Side-chain edits at the interface of a nanobody and an FHA domain

The starting design is a 122-residue nanobody that rests all three CDR loops against its target, an FHA domain-containing protein from the BOP clade.

Target sequence: HGHPHTMLCGMVMCQYSQIGLEPLYVHRMSHYLFGRERRIADIPTDHPSCSKQHAVLQYRLVEKEQPDGMMSKQVRPYLMDLGSTNGTFINEDRIESHRYYELFERDNIKFGNSSREYVLLHENSTD

Starting nanobody: QVQLQESGGGLVQAGGSLRLSCAVSGSTSSVVDLDWYRQAPGKQRELVASLIGLVIEVYADSVKGRFTITRDNAKNTVYLQMNSLKPEDTAVYYCHAAAGSSLVPGALEDYWGQGTQVTVSS

The two are predicted to dock like this:
């Protein structure tokens, strides 16, 4: 003991490529900026249709009601479009700008007109 | 813990200006975002302006060009300068912070101020 194993989301974002899904391991940072501007983006989107500062992923500590009626705190990933020109899409639906959306396992995320897809998966799904 | 206290709200004529202030105290070094939200009666709370990572300025389309978010690091204060005010800007304005959790490393916690009323008369 001496290491935390509490309340982390455990989510891993995977980038689809021509040869299959490749993981993007989000190391224990609380937030990640997606965007075309490589100098400032944590995850470069690399497509001209994407805004320089396109969207932000945040891990937030939120209270959730459990089946037994008790409240618990969970870390959940949230995505917000930063007013991008060509939009951010979750499962092919364009999301509203400047609003946080909770992400769930197997959500598919696309930015702008890029064909690059990001899929949210649990790190421990094979356990 | 982060504490937020808004000030500067009030009644103003359409076309006028107001400057809101939010004093930030407590664990200020853990703050990642500082934001202004507003909520009009019967409507959902909406983002007005944000300093993402304390540097990236984001504005709702309805306020672009009229509102400016700024920060004074020395005073731990964030401001919202509101110009060319419209009756549609009438709302309770809330200061918000996202800050790193001491309880759960790698997660952000939300902190809200009490809100300050802005009323724009025609």
């Amino acid at each position: 003991h001496g290491h935390p194993h509490t309340m982390l989301c455990g989510m891993v974002m995977c980038q689809y490529s021509q040869i299959g899904l490749e993981p993007l391991y989000v190391h224990r940072m609380s937030h990640y900026l997606f965007g075309r501007e490589r100098r400032i983006a944590d995850i470069p989107t690399d497509h001209p249709s994407c805004s320089k500062q396109h969207a932000v992923l945040q891990y937030r500590l939120v209270e959730k009601e459990q089946p037994d009626g008790m409240m618990s705190k969970q870390v959940r990933p949230y995505l917000m479009d930063l007013g991008s020109t060509n939009g951010t899409f979750i499962n092919e639906d364009r999301i509203e700008s400047h609003r946080y959306y909770e992400l769930f396992e197997r959500d598919n995320i696309k930015f702008g007109n890029s064909s690059r897809e990001y899929v949210l998966l649990h790190e421990n799904s094979t356990d | 813990q982060v504490q937020l206290q808004e000030s500067g709200g009030g009644l103003v004529q359409a076309g006028g200006s107001l400057r809101l202030s939010c004093a930030v105290s407590g664990s200020t070094s853990s703050v990642v975002d500082l934001d202004w939200y507003r909520q009009a009666p019967g409507k959902q709370r909406e983002l007005v302006a944000s300093l993402i990572g304390l540097v990236i300025e984001v504005y709702a389309d309805s306020v672009k060009g009229r509102f400016t978010i700024t920060r004074d690091n020395a005073k731990n204060t964030v401001y919202l300068q509101m110009n060319s005010l419209k009756p549609e800007d009438t709302a309770v304005y809330y200061c918000h912070a996202a800050a790193g959790s001491s309880l759960v490393p790698g997660a952000l916690e939300d902190y809200w101020g009490q809100g300050t009323q802005v009323t724009v008369s025609s």

Numbering is sequential along each chain. In CDR3, L108 forms backbone hydrogen bonds with the target's strand residues Y59 and L61, while D110 makes a salt bridge to target R60. CDR1 meets target H31 and Q58, and CDR2 reaches target L33, Q53, L82 and H98. All structures and binding changes described here are computed, and none has been confirmed by measurement.

The first variant makes two CDR3 edits, P105L and A107S. P105 has no persistent contact, and A107 rests against target V75. Carrying both, the binder is predicted to attach less firmly. Serine still meets V75, leucine finds no partner, and binder L103 gains contact with target L61. Losing proline's rigidity or placing a hydroxyl beside valine could be responsible.

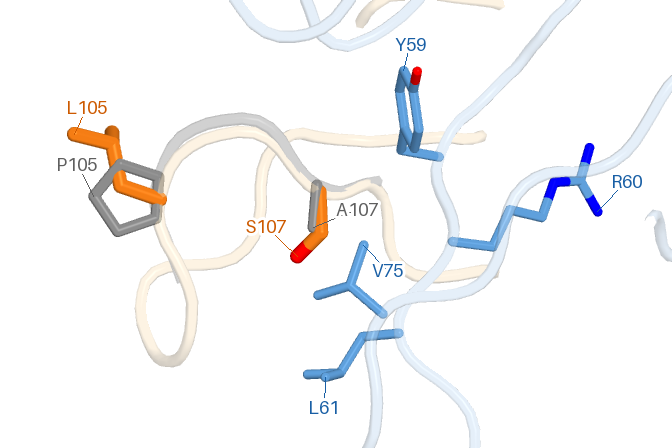
P105L and A107S beside target Y59, R60, L61 and V75, with old side chains gray, new ones orange and target residues blue. These views use one predicted model apiece and draw its polar contacts as dashes; only those that persist from model to model count as bonds in the text.

Next, I56L alters a CDR2 contact with target L33 and Q53, and E109F a CDR3 contact with target L61. In the modelled complex, this variant binds less favorably than the running best. Both replacements keep their partners, but binder V58 loses target H98, and V104 loses target L61 and V75, suggesting disturbed packing nearby.

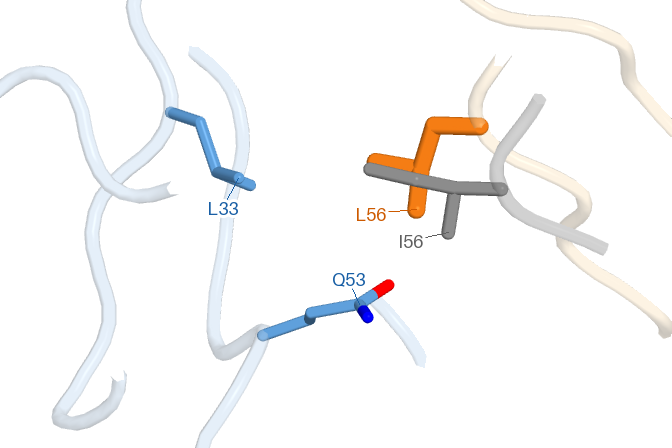
I56L with target L33 and Q53.

D33H changes the CDR1 residue that hydrogen-bonds to target Q58, and L108Y changes the leucine lying against target S30 and Q58. The pair is probably much looser than the running best. No reliable binding arrangement emerges. Two rings may crowd the surroundings of Q58, though their effects cannot be separated.

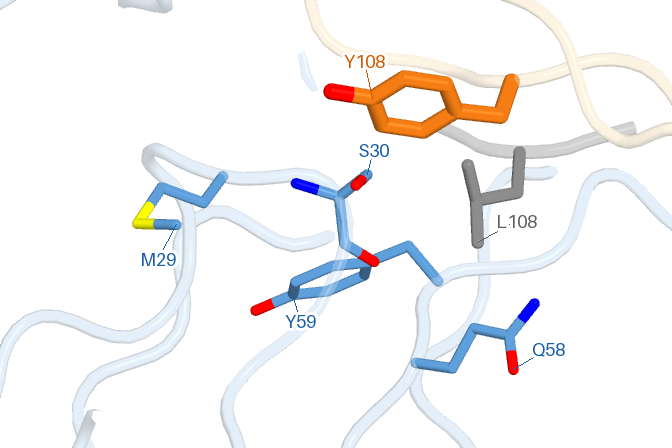
L108Y with target M29, S30, Q58 and Y59.

D33G removes that same hydrogen-bonding side chain, while V104L enlarges a CDR3 contact with target L61 and V75. Swapping these in is expected to leave a much weaker binder. Glycine makes no lasting contact, leucine only grazes valine's former partners, and binder V32 and V58 lose target H31 and H98, respectively. The loosening thus appears to involve all three loops.

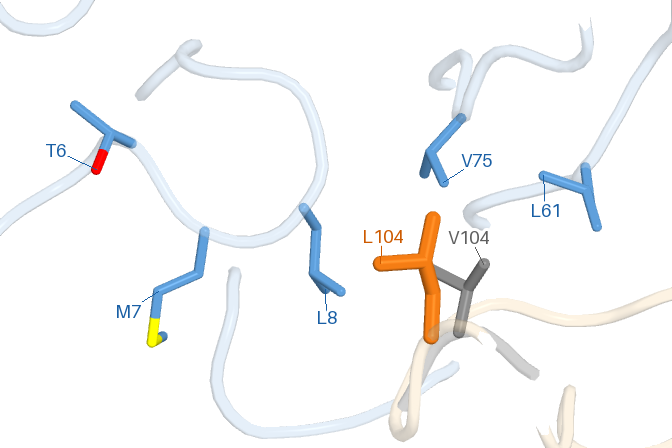
V104L with target T6, M7, L8, L61 and V75.

I52V and Y59F both lie in CDR2, where I52 brushes target M80, L82 and Y100, and the backbone of binder Y59 hydrogen-bonds to target H98. Compared with the running best, they are predicted to roughly preserve affinity. Valine settles against target V56, while phenylalanine makes only slight contact with H98. Gain and loss may cancel, and neither edit is retained.

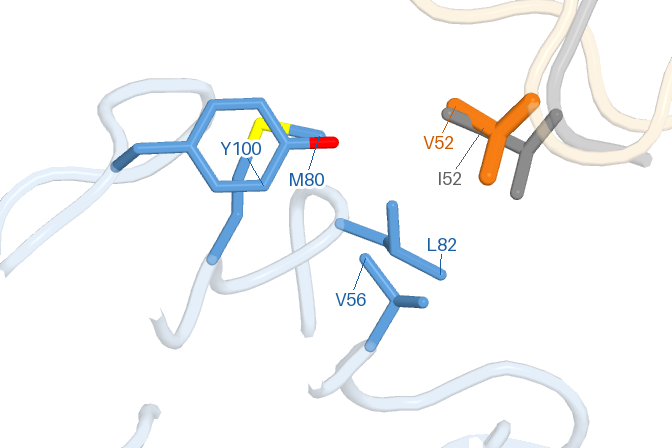
I52V with target V56, M80, L82 and Y100.

In CDR3, S101R replaces a serine that skims target L61, and P105G replaces the proline without a partner. With both, the binder is expected to bind far less tightly. Its placement becomes uncertain, perhaps because glycine frees the loop or because a long, charged side chain fits poorly near L61.

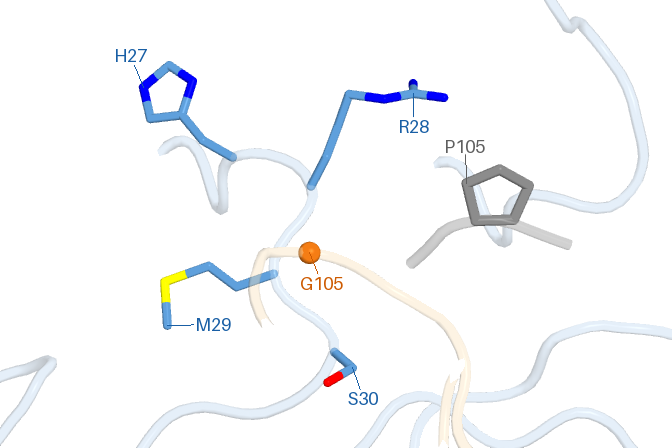
P105G, laid onto the earlier design's pose, with target H27, R28, M29 and S30.

V58Y enlarges the CDR2 valine touching target L82 and H98, and L108D puts a charge in place of the leucine against target S30 and Q58. Carrying these, the binder is predicted to attach much less firmly. The complex has no dependable geometry. Shielding a carboxylate from water could be costly, as could accommodating tyrosine in valine's space.

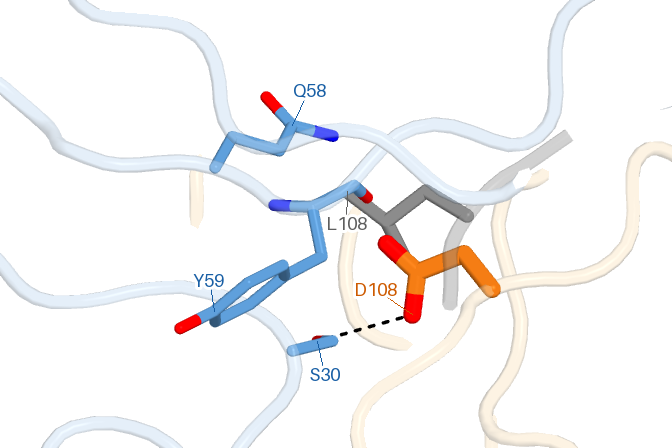
L108D with target S30, Q58 and Y59.

D33N neutralizes the aspartate bonded to target Q58, and G53R adds a side chain at a CDR2 position with no stable contact. In the modelled complex, this variant binds more favorably and becomes the running best. N33 hydrogen-bonds to target Q58 and Y100. R53 lies against target H31, hydrogen-bonds to it and forms a salt bridge with target D42. Arginine's reach and charge plausibly suit this site, although either edit may contribute.

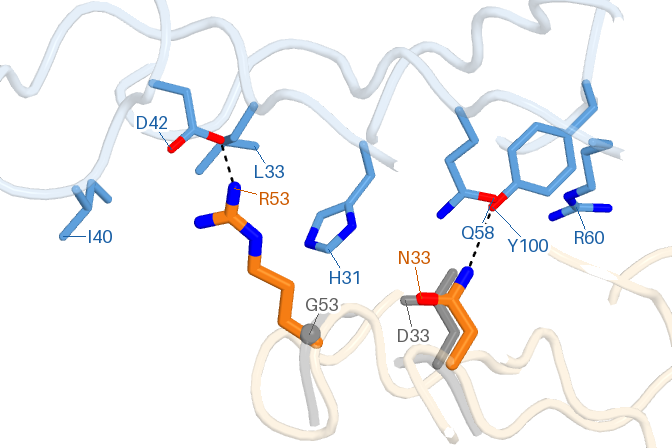
G53R and D33N with target H31, L33, I40, D42, Q58, R60 and Y100.

G100E and G106Y replace two CDR3 glycines, the first without a steady partner and the second lightly touching target M29, S30 and Y59. This variant is probably tighter than the running best, so both edits are carried forward. E100 hydrogen-bonds to target S30, and Y106 lies against target R28 and M29. Together they seem to engage an underused target loop and may also stiffen CDR3.

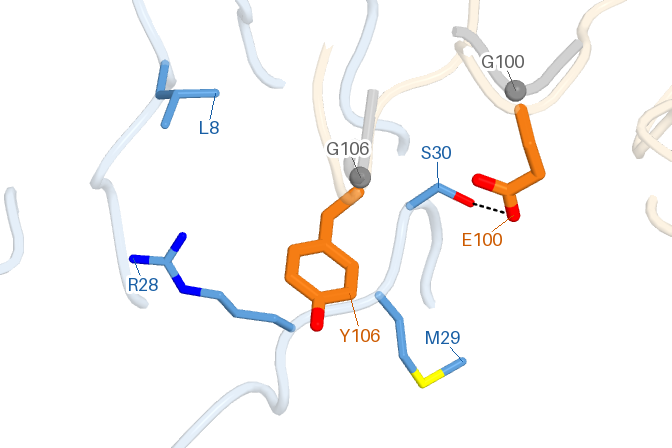
G106Y and G100E with target L8, R28, M29 and S30.

L108Y returns, again replacing the leucine against target S30 and Q58, now with D110E at the salt bridge to target R60. Swapping these in is expected to leave a weaker binder. The salt bridge and strand pairing survive, and tyrosine additionally reaches target H31. However, binder V32 loses H31, the hydrogen bond from R53 shifts to H31's backbone, and N33 loses its bond to target Y100. The ring may be displacing its neighbors.

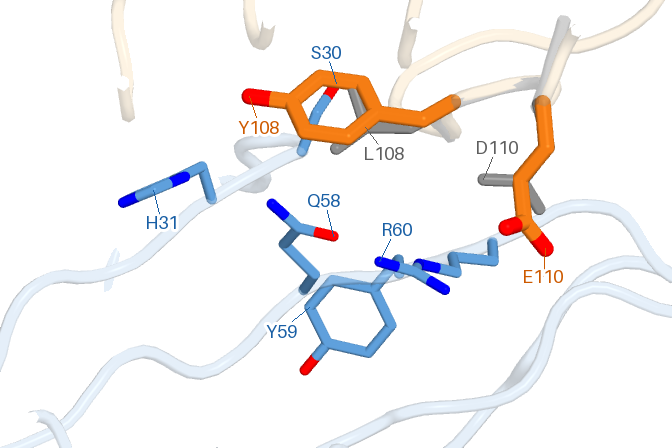
L108Y and D110E with target S30, H31, Q58, Y59 and R60.

R53Y replaces the arginine engaging target H31 and D42, while E100G removes the glutamate bonded to target S30. Compared with the running best, they are predicted to reduce affinity. Tyrosine contacts target H31 and L33 and hydrogen-bonds to the L33 backbone, but this apparently cannot offset losing both the salt bridge and the S30 bond.

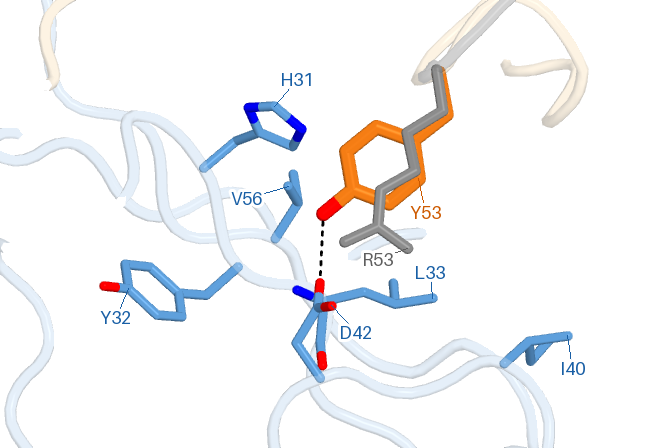
R53Y with target H31, Y32, L33, I40, D42 and V56.

V58L lengthens the valine now touching target H98, and E109Y replaces the glutamate against target L61. With these, the binder is expected to bind less tightly. Leucine adds target M80 and L82, and tyrosine keeps L61, so the contacts do not explain the decline.

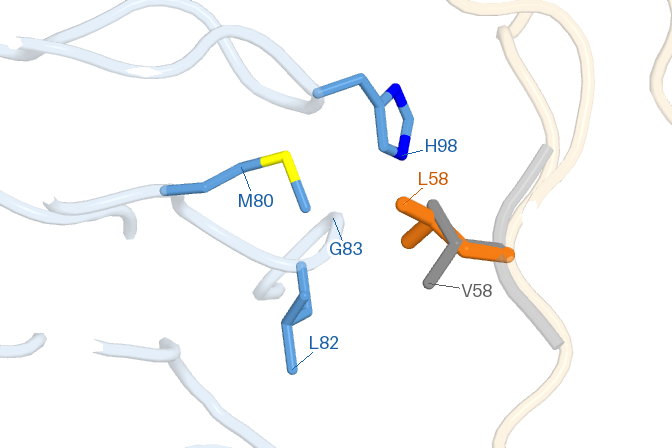
V58L with target M80, L82, G83 and H98.

R53W and L108F substitute aromatic rings for the arginine at target H31 and D42 and the leucine at target S30 and Q58. Carrying both, the binder is predicted to attach far less firmly. No convincing placement is found. Tryptophan cannot form the salt bridge, and both rings may crowd the region around H31.

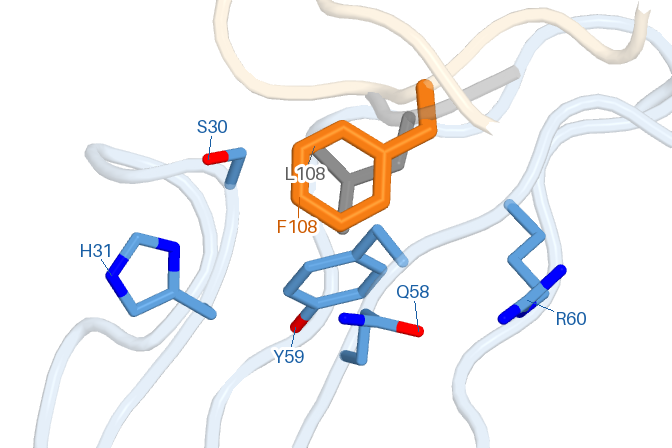
L108F with target S30, H31, Q58, Y59 and R60.

D110E alone lengthens the acidic side chain paired with target R60. In the modelled complex, it binds more favorably and becomes the running best. The salt bridge persists, and binder V58 regains target L82. The extra methylene may allow a more relaxed ion pair. This result also implicates L108Y in the earlier decline of the L108Y and D110E variant.

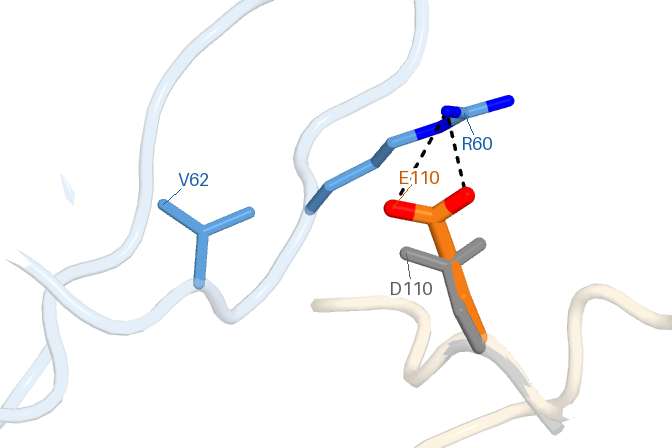
D110E with target R60 and V62.

I56R replaces the CDR2 isoleucine against target Q53. The variant is probably looser than the running best. Arginine keeps that contact and adds a hydrogen bond to Q53, but binder L103 loses target L61. The new bond may not repay the cost of confining a flexible, charged side chain.

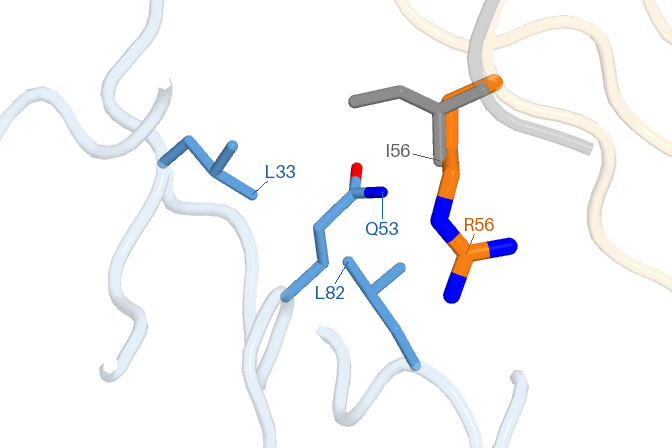
I56R with target L33, Q53 and L82.

The best design overall carries D33N, G53R, G100E, G106Y and D110E. It is predicted to bind far better than the starting nanobody, with a confidently modelled interface.

Final nanobody: QVQLQESGGGLVQAGGSLRLSCAVSGSTSSVVNLDWYRQAPGKQRELVASLIRLVIEVYADSVKGRFTITRDNAKNTVYLQMNSLKPEDTAVYYCHAAAESSLVPYALEEYWGQGTQVTVSS

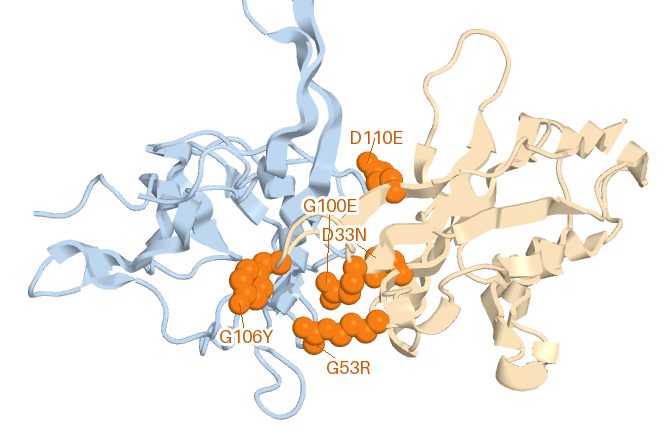
The final complex, with the target pale blue, the binder pale orange and side chains that differ from the start shown as orange spheres.

The predictions favor a binder anchored by backbone pairing with target Y59 and L61, with leucine at binder position 108. Around this anchor they favor arginine at 53 for target H31 and D42, glutamate at 110 for target R60, and glutamate at 100 with tyrosine at 106 for the target's R28–S30 loop. Only D110E is shown to help in isolation, and N33 keeps no steady contact in the final model.

Elsewhere, the predictions favor keeping the aliphatic binder residues I56, V58, V104 and A107, along with P105 and E109. They disfavor rings or a negative charge at 108, aromatic replacements for R53, larger residues at 58 and rings at 109, although all of these were tried alongside other edits. The computed gains come from adding side chains at glycines and modestly adjusting polar residues, while variants that enlarge existing hydrophobic contacts fare worse.